# Substitutions in a minibinder against a tail assembly chaperone

The target is a tail assembly chaperone from Pseudomonadota.

Target sequence: MAKIKSLVGAPPEFHLPIALKDLDGSDAEVIFKCVGRTLRDWHPLAIKRITDDANAMLEVEEAREALEAKSDEPAAAAPKRKTKATRFEISDEDLQQSIDKGLVQTTEIIREVATGWDLDDEFTDANIALLCSRFPGVHQKLWQAYDARIRGDRLGN

Starting binder sequence: SREEKLIMYAKALVRAFIRTSMGKDDETEEEADNAVITAKKNDDGTITATATVTTDEGTTVYEYIVRIEDGELIDIERIK

Folding the sequences together gives this model.
């Protein structure tokens, strides 16, 4: 049992086990080595991430609305000139690029809260992306567990 | 109006919160994108938001309290 010596700061690190399901349905676990933060230090970072995501969504919606208001496209041209892919049928290269960009974003989320793991693989951007590709959603599970640990909600509810 | 913009902002914040923090199935981003979100400003200045998520398995309703001060998110908490 560790004695508390000072109220200033937080332990520099702590470990979080994240339970996962592999593709064959078997149980898997990754233990992340997480950055220690007080609630006072973590809360603004968490809020900023949510806010940045919301503002990005609003900017896209505002740009779409501005384009529609500027266009005096007639109603009769509903699906304007039918491009080859109206449902956003993109090339394989464009689809792969979109997936890769998403994996970069999930890697950034993981690096914000973690500096390592118990896997034999080195904790590198490439290997983090491999983890996120194999276990979609691991970044959300980690983020949620980290946020809960900082907020003191460890017993679940 | 200003209140209408505040409500629209609160809805976007809840949708972003769902996408980031609710590590559910592999369909979490689609569920967040398809959620129907309504919001109402409370007398104390907070906003109650309700997100209705419909999947092939059914409909789930989540409830949140959003606190925004001077145009900035202070906190978002799931209460249901």
């Amino acid at each position: 049992m560790a004695k508390i010596k000072s109220l200033v700061g937080a332990p520099p690190e702590f470990h979080l086990p994240i339970a996962l399901k592999d593709l064959d349905g078997s149980d898997a676990e990754v233990i992340f080595k997480c950055v220690g933060r007080t609630l006072r230090d973590w809360h603004p970072l968490a809020i900023k991430r949510i806010t940045d995501d919301a503002n990005a969504m609003l900017e896209v919606e505002e740009a779409r609305e501005a384009l529609e208001a500027k266009s005096d496209e007639p109603a009769a041209a509903a699906p304007k000139r039918k491009t080859k892919a109206t449902r956003f049928e993109i090339s394989d290269e464009d689809l792969q690029q979109s997936i890769d960009k998403g994996l970069v974003q999930t890697t950034e989320i993981i690096r914000e809260v973690a500096t390592g793991w118990d896997l034999d693989d080195e904790f590198t951007d490439a290997n983090i992306a491999l983890l996120c590709s194999r276990f979609p959603g691991v970044h959300q599970k980690l983020w949620q567990a980290y946020d809960a640990r900082i907020r003191g909600d460890r017993l679940g509810n | 109006s200003r209140e209408e913009k505040l409500i629209m902002y609160a809805k976007a914040l809840v949708r972003a919160f769902i996408r980031t923090s609710m590590g559910k199935d592999d369909e979490t981003e689609e569920e967040a994108d398809n959620a129907v979100i309504t919001a109402k400003k409370n007398d104390d200045g907070t906003i109650t938001a309700t997100a209705t998520v419909t999947t092939d398995e059914g409909t789930t309703v989540y409830e949140y309290i959003v606190r925004i001060e001077d145009g900035e998110l202070i906190d978002i908490e799931r209460i249901k």

Every structure and binding effect described here is computed rather than measured.

## Trial 1: Leu13 to Lys

Changing binder Leu13 to Lys is predicted to weaken binding relative to the starting design, which remains the incumbent, or best design so far. Leu13, in the binder's first helix, rests against target Thr51 and Ala54. The variant cannot be placed reliably, but a likely cost is burying a charge where no opposite charge compensates.

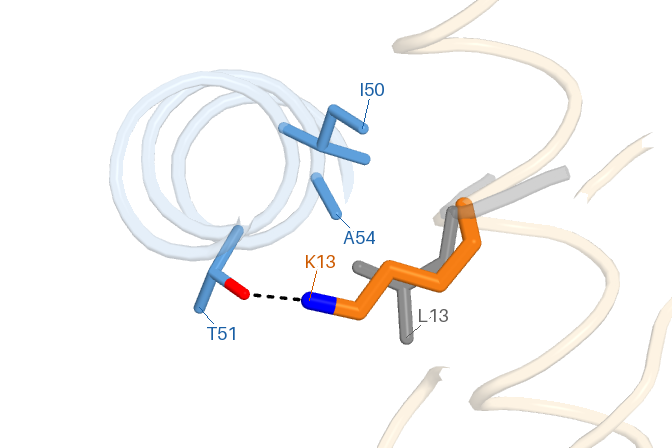
Binder Leu13 to Lys, with the old side chain gray, the new one orange, and target Ile50, Thr51 and Ala54 blue. Throughout, dashed lines are the polar contacts of just the one model drawn; the description keeps to bonds found in a majority of the models.

## Trial 2: Arg15 to Ala and Ala16 to Leu

Together, Arg15 to Ala and Ala16 to Leu are predicted to diminish binding. In the first helix, Arg15 lies against target Met57, while Ala16 fits against target Ile50, Asp53 and Ala54. The new contacts are uncertain. Leucine may crowd a snug site and alanine may fall short of Met57, but the effects cannot be separated.

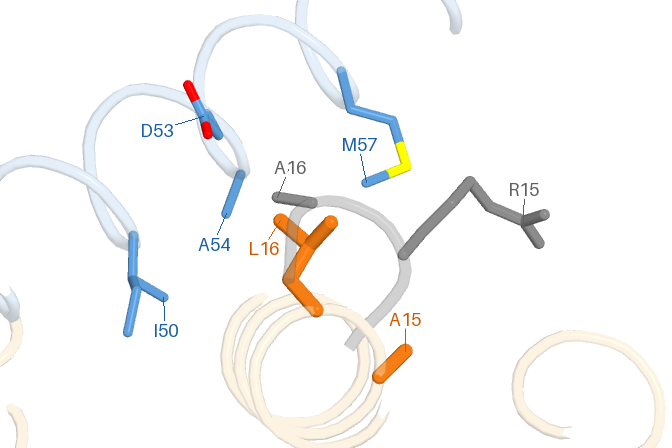
Arg15 to Ala and Ala16 to Leu, with target Ile50, Asp53, Ala54 and Met57.

## Trial 3: Arg15 to Ala and Thr20 to Ser

Pairing Arg15 to Ala with Thr20 to Ser is predicted to destabilize the complex. These first-helix residues meet target Met57 and Trp143, respectively. No dependable bound structure emerges, though both substitutions remove carbon atoms that plausibly help cover those hydrophobic side chains.

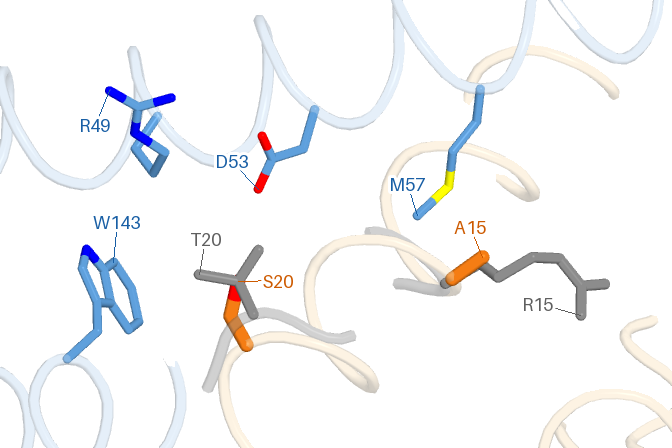
Arg15 to Ala and Thr20 to Ser, with target Arg49, Asp53, Met57 and Trp143.

## Trial 4: Arg15 to Lys and Ile74 to Lys

With Arg15 to Lys and Ile74 to Lys, predicted binding is about unchanged, and the incumbent stays. Lysine's long chain might cover target Met57 as Arg15 does, and Ile74, on the binder's fourth strand, only grazes target His43 and Ile47. This could explain the tolerance, although the variant's placement is unresolved.

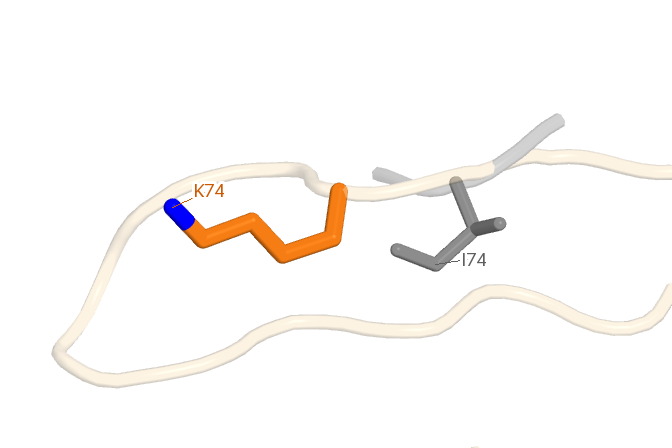
Ile74 to Lys, with no target residue near enough to be drawn.

## Trial 5: Tyr9 to His and Ala12 to Leu

The substitutions Tyr9 to His and Ala12 to Leu are predicted to weaken binding. Both original residues press on target Leu58 from the first helix, and Ala12 also meets target Ala54. Without a trustworthy model of the variant, the explanation is tentative: histidine offers less hydrophobic surface, and leucine may push the helices apart.

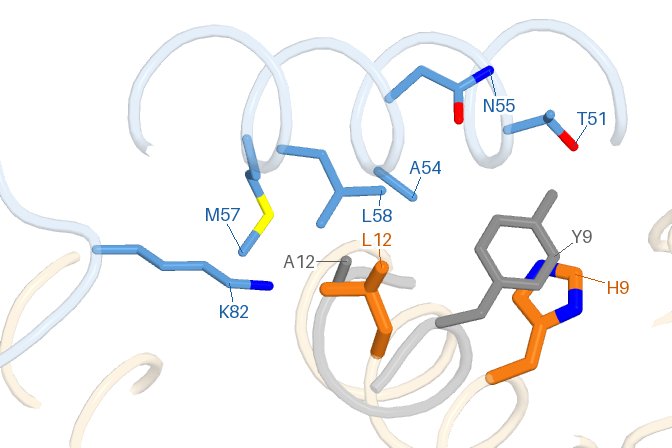
Tyr9 to His and Ala12 to Leu, with target residues including Ala54, Asn55 and Leu58.

## Trial 6: Thr28 to Gly

Changing Thr28 to Gly is predicted to strengthen binding, and this variant becomes the incumbent. Neither residue at this binder loop position touches the target consistently, so contacts do not explain the gain. Glycine may let the loop adopt backbone angles that threonine disfavors.

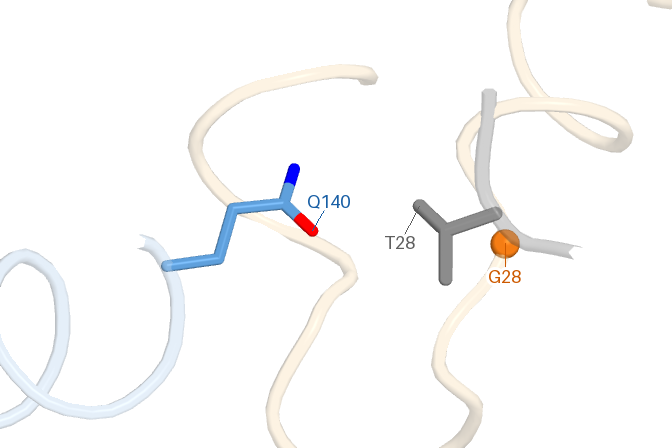
Thr28 to Gly, with target Gln140.

## Trial 7: Met8 to Ala

On the incumbent carrying Gly28, Met8 to Ala is predicted to diminish binding. Met8, in the first helix, only brushes target Leu58, and the variant's contacts are uncertain. So light a contact hardly explains the loss, though the result suggests that a long side chain is useful here.

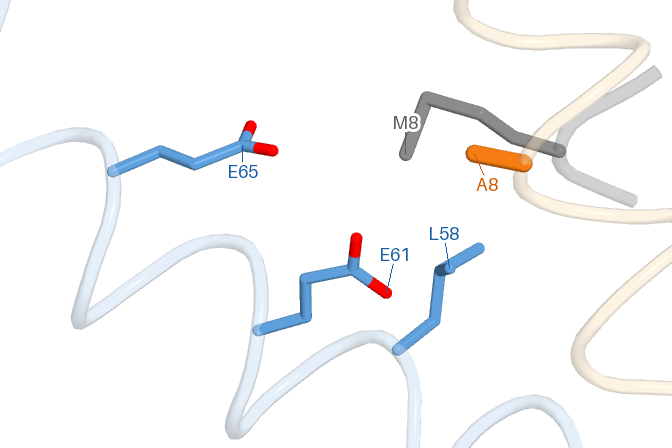
Met8 to Ala, with target Leu58, Glu61 and Glu65.

## Trial 8: Gly23 to Asn and Glu27 to Ser

Combining Gly23 to Asn with Glu27 to Ser is predicted to leave binding much the same, so neither loop substitution is kept. Gly23 skims target Gln140 and Gln144, whereas asparagine skims only Gln144. Binder position 27 has no lasting contact before or after.

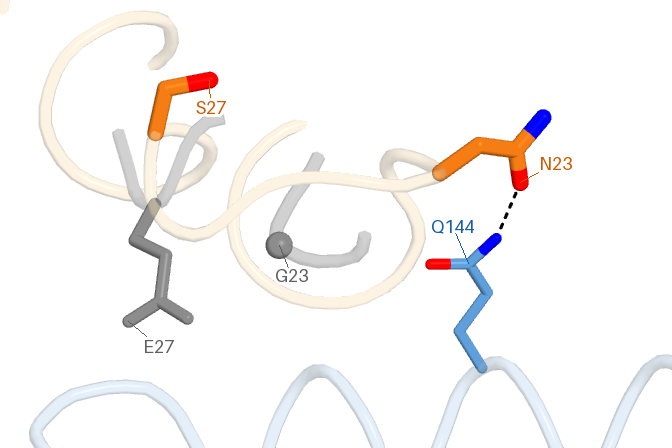
Gly23 to Asn and Glu27 to Ser, with target Gln144 and the old binder superimposed on the new pose.

## Trial 9: Ser21 to Ala and Ile74 to Asn

Ser21 to Ala and Ile74 to Asn are jointly predicted to destabilize the complex. In the incumbent, backbone hydrogen bonds link loop residue Ser21 to target Gln144 and strand residue Ile74 to target His43. New side chains could disturb these bonds by shifting the backbone, but the variant is modelled too uncertainly to tell.

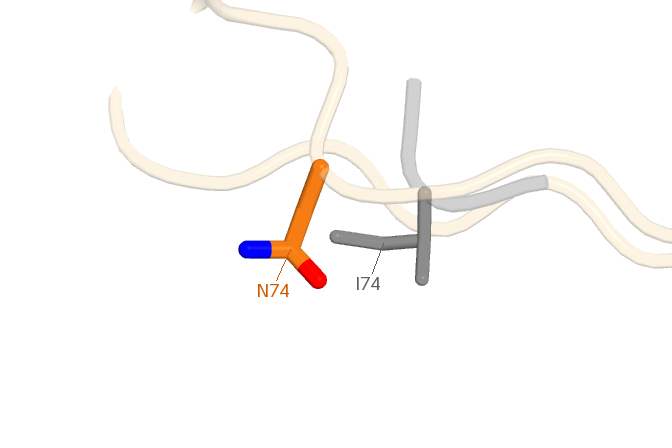
Ile74 to Asn, with no target residue within drawing distance.

## Trial 10: Ala16 to Tyr and Thr20 to Tyr

Changing Ala16 to Tyr and Thr20 to Tyr is predicted to weaken binding greatly. Ala16 nestles against target Ile50, Asp53 and Ala54, while Thr20, a helical turn away, lightly touches target Ile50, Asp53, Gln140 and Trp143. No reliable arrangement is found for the variant. Large rings probably cannot both fit on this closely apposed face.

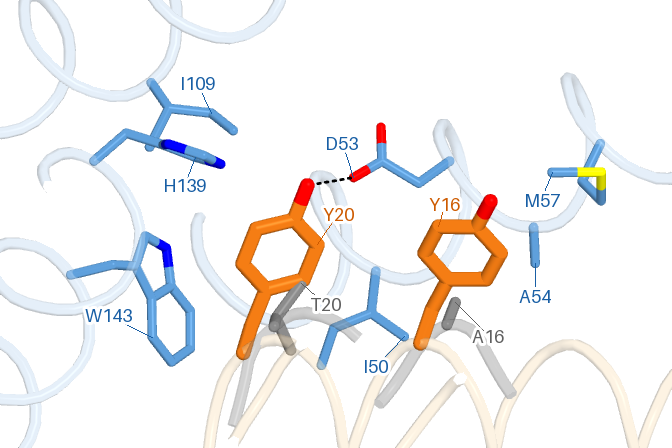
Ala16 to Tyr and Thr20 to Tyr, with target residues including Ile50, Asp53, Ala54 and Trp143.

## Trial 11: Ser21 to Gly and Glu27 to Pro

Together, Ser21 to Gly and Glu27 to Pro are predicted to boost binding greatly, and both join Gly28 in the incumbent. The substituted residues' own contacts do not explain this. Gly21 gives up the backbone hydrogen bond to target Gln144 and merely grazes it and Gln140, while Pro27, like the glutamate, makes no steady contact.

Elsewhere, binder Met22 now settles against target Trp143 and Asp147, and binder Glu29 hydrogen bonds to target His139, although binder Phe17 loses its contact with target Ile50. Glycine widens the range of backbone shapes and proline narrows it, so one or both may reshape the loop to present its neighbors better.

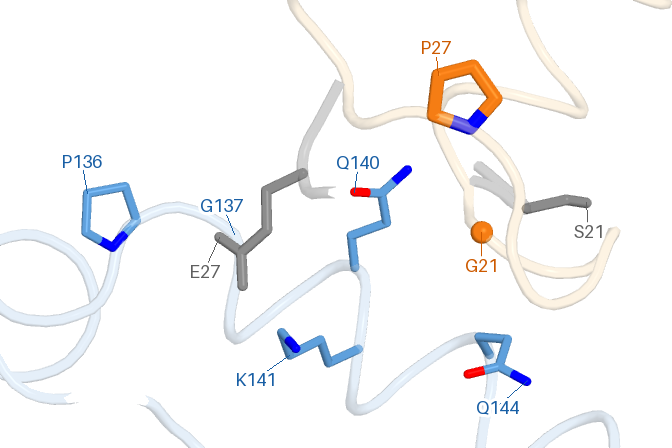
Ser21 to Gly and Glu27 to Pro, with target residues including Gln140, Lys141 and Gln144.

## Trial 12: Leu73 to Gln and Asp75 to Gln

The pair Leu73 to Gln and Asp75 to Gln is predicted to diminish binding. On the fourth strand, Leu73 covers target Ile47 and Ile50, and Asp75 brushes target His43 and Ile47. Neither glutamine holds a contact, and binder Ile74 loses its backbone hydrogen bond to His43. Binder Met8 and Leu13 gain packing against target Leu58 and Thr51, respectively, but this apparently cannot replace the strand's hydrophobic anchor.

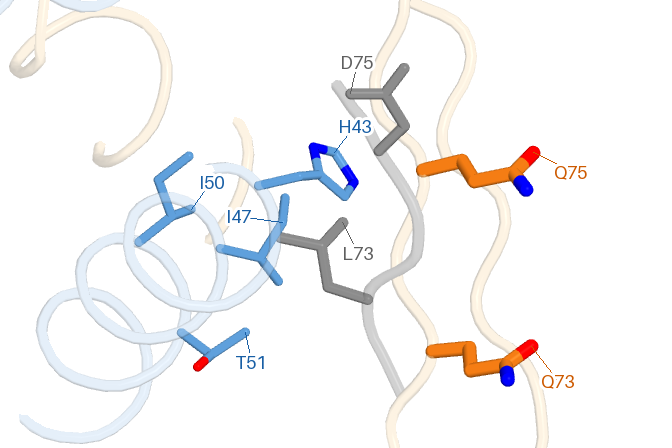
Leu73 to Gln and Asp75 to Gln, with target His43, Ile47, Ile50 and Thr51.

## Trial 13: Arg19 to Pro and Leu73 to Ala

Arg19 to Pro, combined with Leu73 to Ala, is predicted to destabilize the complex severely. Arg19 has a backbone hydrogen bond with target Gln140, and proline, which lacks an amide hydrogen, may distort the first helix there. Alanine is probably too short to replace Leu73 against target Ile47 and Ile50. The variant has no credible docked structure to support either explanation.

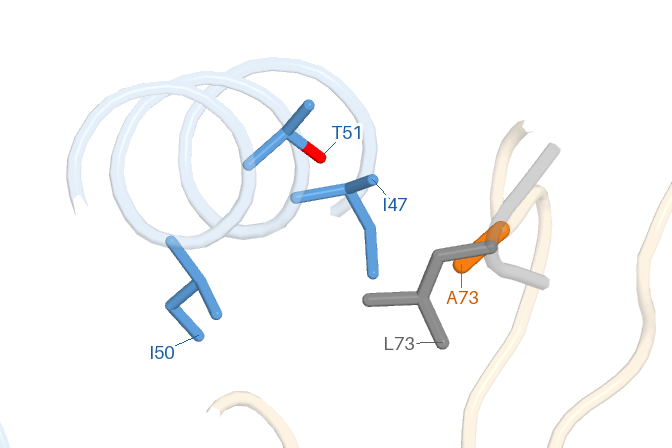
Leu73 to Ala, with target Ile47, Ile50 and Thr51.

## Trial 14: Tyr9 to Phe and Thr20 to Ser

Changing Tyr9 to Phe and Thr20 to Ser is predicted to weaken binding. Phenylalanine keeps tyrosine's light contacts with target Thr51, Asn55 and Leu58 and also brushes Ala54. Thr20 rests on target Arg49, whereas serine only skims target Gln140 and Trp143. Binder Phe17 regains target Ile50, but binder Glu29 loses its bond to target His139. Serine at position 20 also features in trial 3, making it a suspect, though neither trial isolates it.

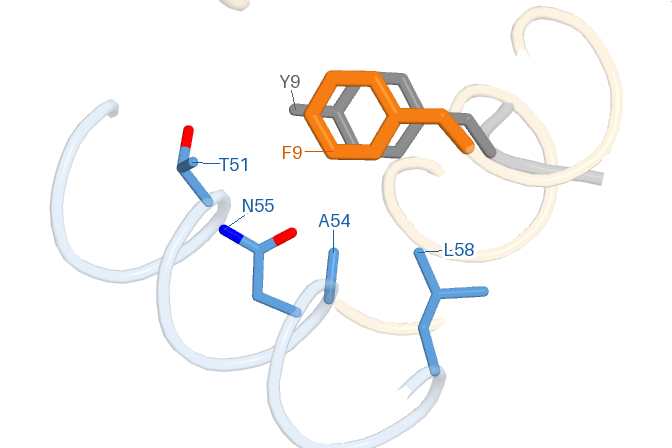
Tyr9 to Phe, with target Thr51, Ala54, Asn55 and Leu58.

## Trial 15: Glu29 to Tyr

On its own, Glu29 to Tyr is predicted to diminish binding. From the binder's second helix, Glu29 hydrogen bonds to target His139 and lies against target Gln140. Tyrosine retains only a glancing contact with Gln140, suggesting that a well-placed hydrogen bond acceptor matters more here than aromatic surface.

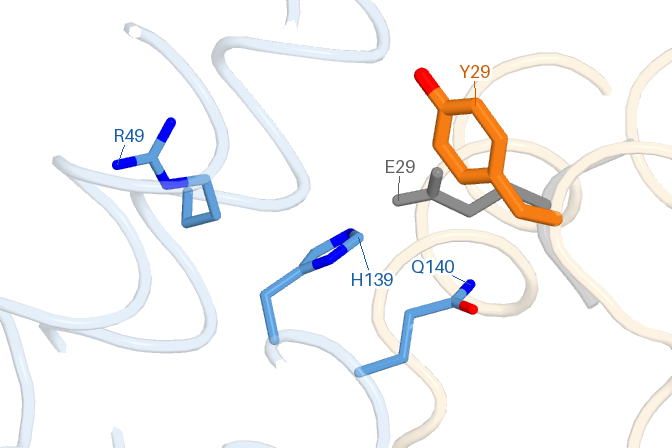
Glu29 to Tyr, with target Arg49, His139 and Gln140.

## Trial 16: Met8 to Arg and Pro27 to Ile

Met8 to Arg and Pro27 to Ile are together predicted to strengthen binding greatly, and both are kept. Where Met8 only brushes target Leu58, arginine lies against it and forms salt bridges with target Glu61 and Glu65. Its hydrocarbon stem and charged tip suit a hydrophobic patch bordered by acids.

In the loop, Ile27 makes a backbone hydrogen bond with target Gln140, which proline does not, perhaps because isoleucine restores the amide hydrogen. Binder Lys24 also gains a salt bridge with target Asp153. Either substitution, or both, could account for the gain.

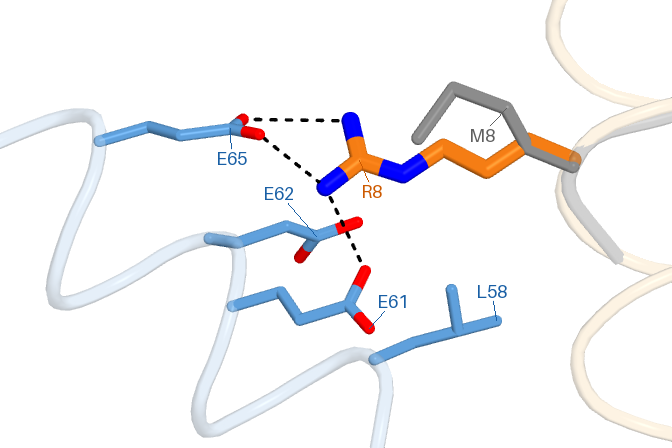
Met8 to Arg, with target Leu58, Glu61, Glu62 and Glu65.

## The resulting design

The best design overall comes from trial 16 and is predicted to bind far more strongly than the start. It carries Met8 to Arg, Ser21 to Gly, Glu27 to Ile (by way of Pro) and Thr28 to Gly, and its interface is modelled with confidence.

Final binder sequence: SREEKLIRYAKALVRAFIRTGMGKDDIGEEEADNAVITAKKNDDGTITATATVTTDEGTTVYEYIVRIEDGELIDIERIK

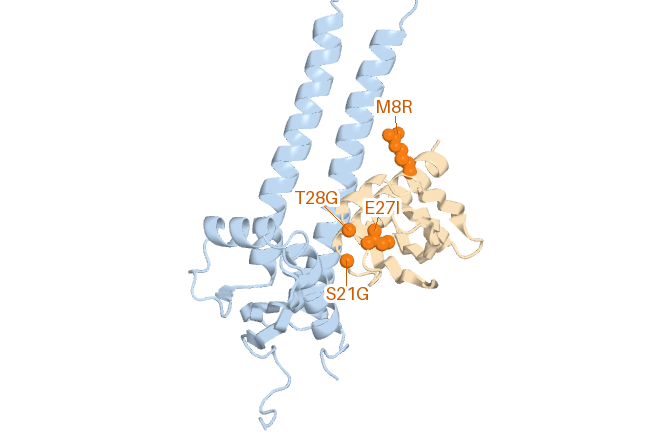
The whole final complex, with the target pale blue, the binder pale orange, and side chains that differ from the start as orange spheres.

## What this target wants from a binder

The predictions favor a first helix that fits closely along the target helix spanning Arg49 to Glu65. On the binder, this means small residues at 12 and 16, hydrophobic Leu13, a long side chain at 15 and probably threonine at 20, with Arg8 reaching the target's glutamates. On the fourth strand, they favor hydrophobic Leu73 against target Ile47 and Ile50, beside the backbone bond from binder Ile74 to target His43.

In the binder's loop, the favored pattern has glycines at 21 and 28, Met22 against target Trp143, and Lys24 paired with target Asp153. Binder Arg19 and Ile27 engage target Gln140 through backbone bonds, and binder Glu29 supplies a polar partner for target His139.

Single substitutions argue against lysine at binder position 13, alanine at 8 and tyrosine at 29. Less directly, because the evidence comes from pairs, the predictions disfavor bulk at 12 and 16, alanine at 15, proline at 19, serine or tyrosine at 20, and a small or polar residue at 73.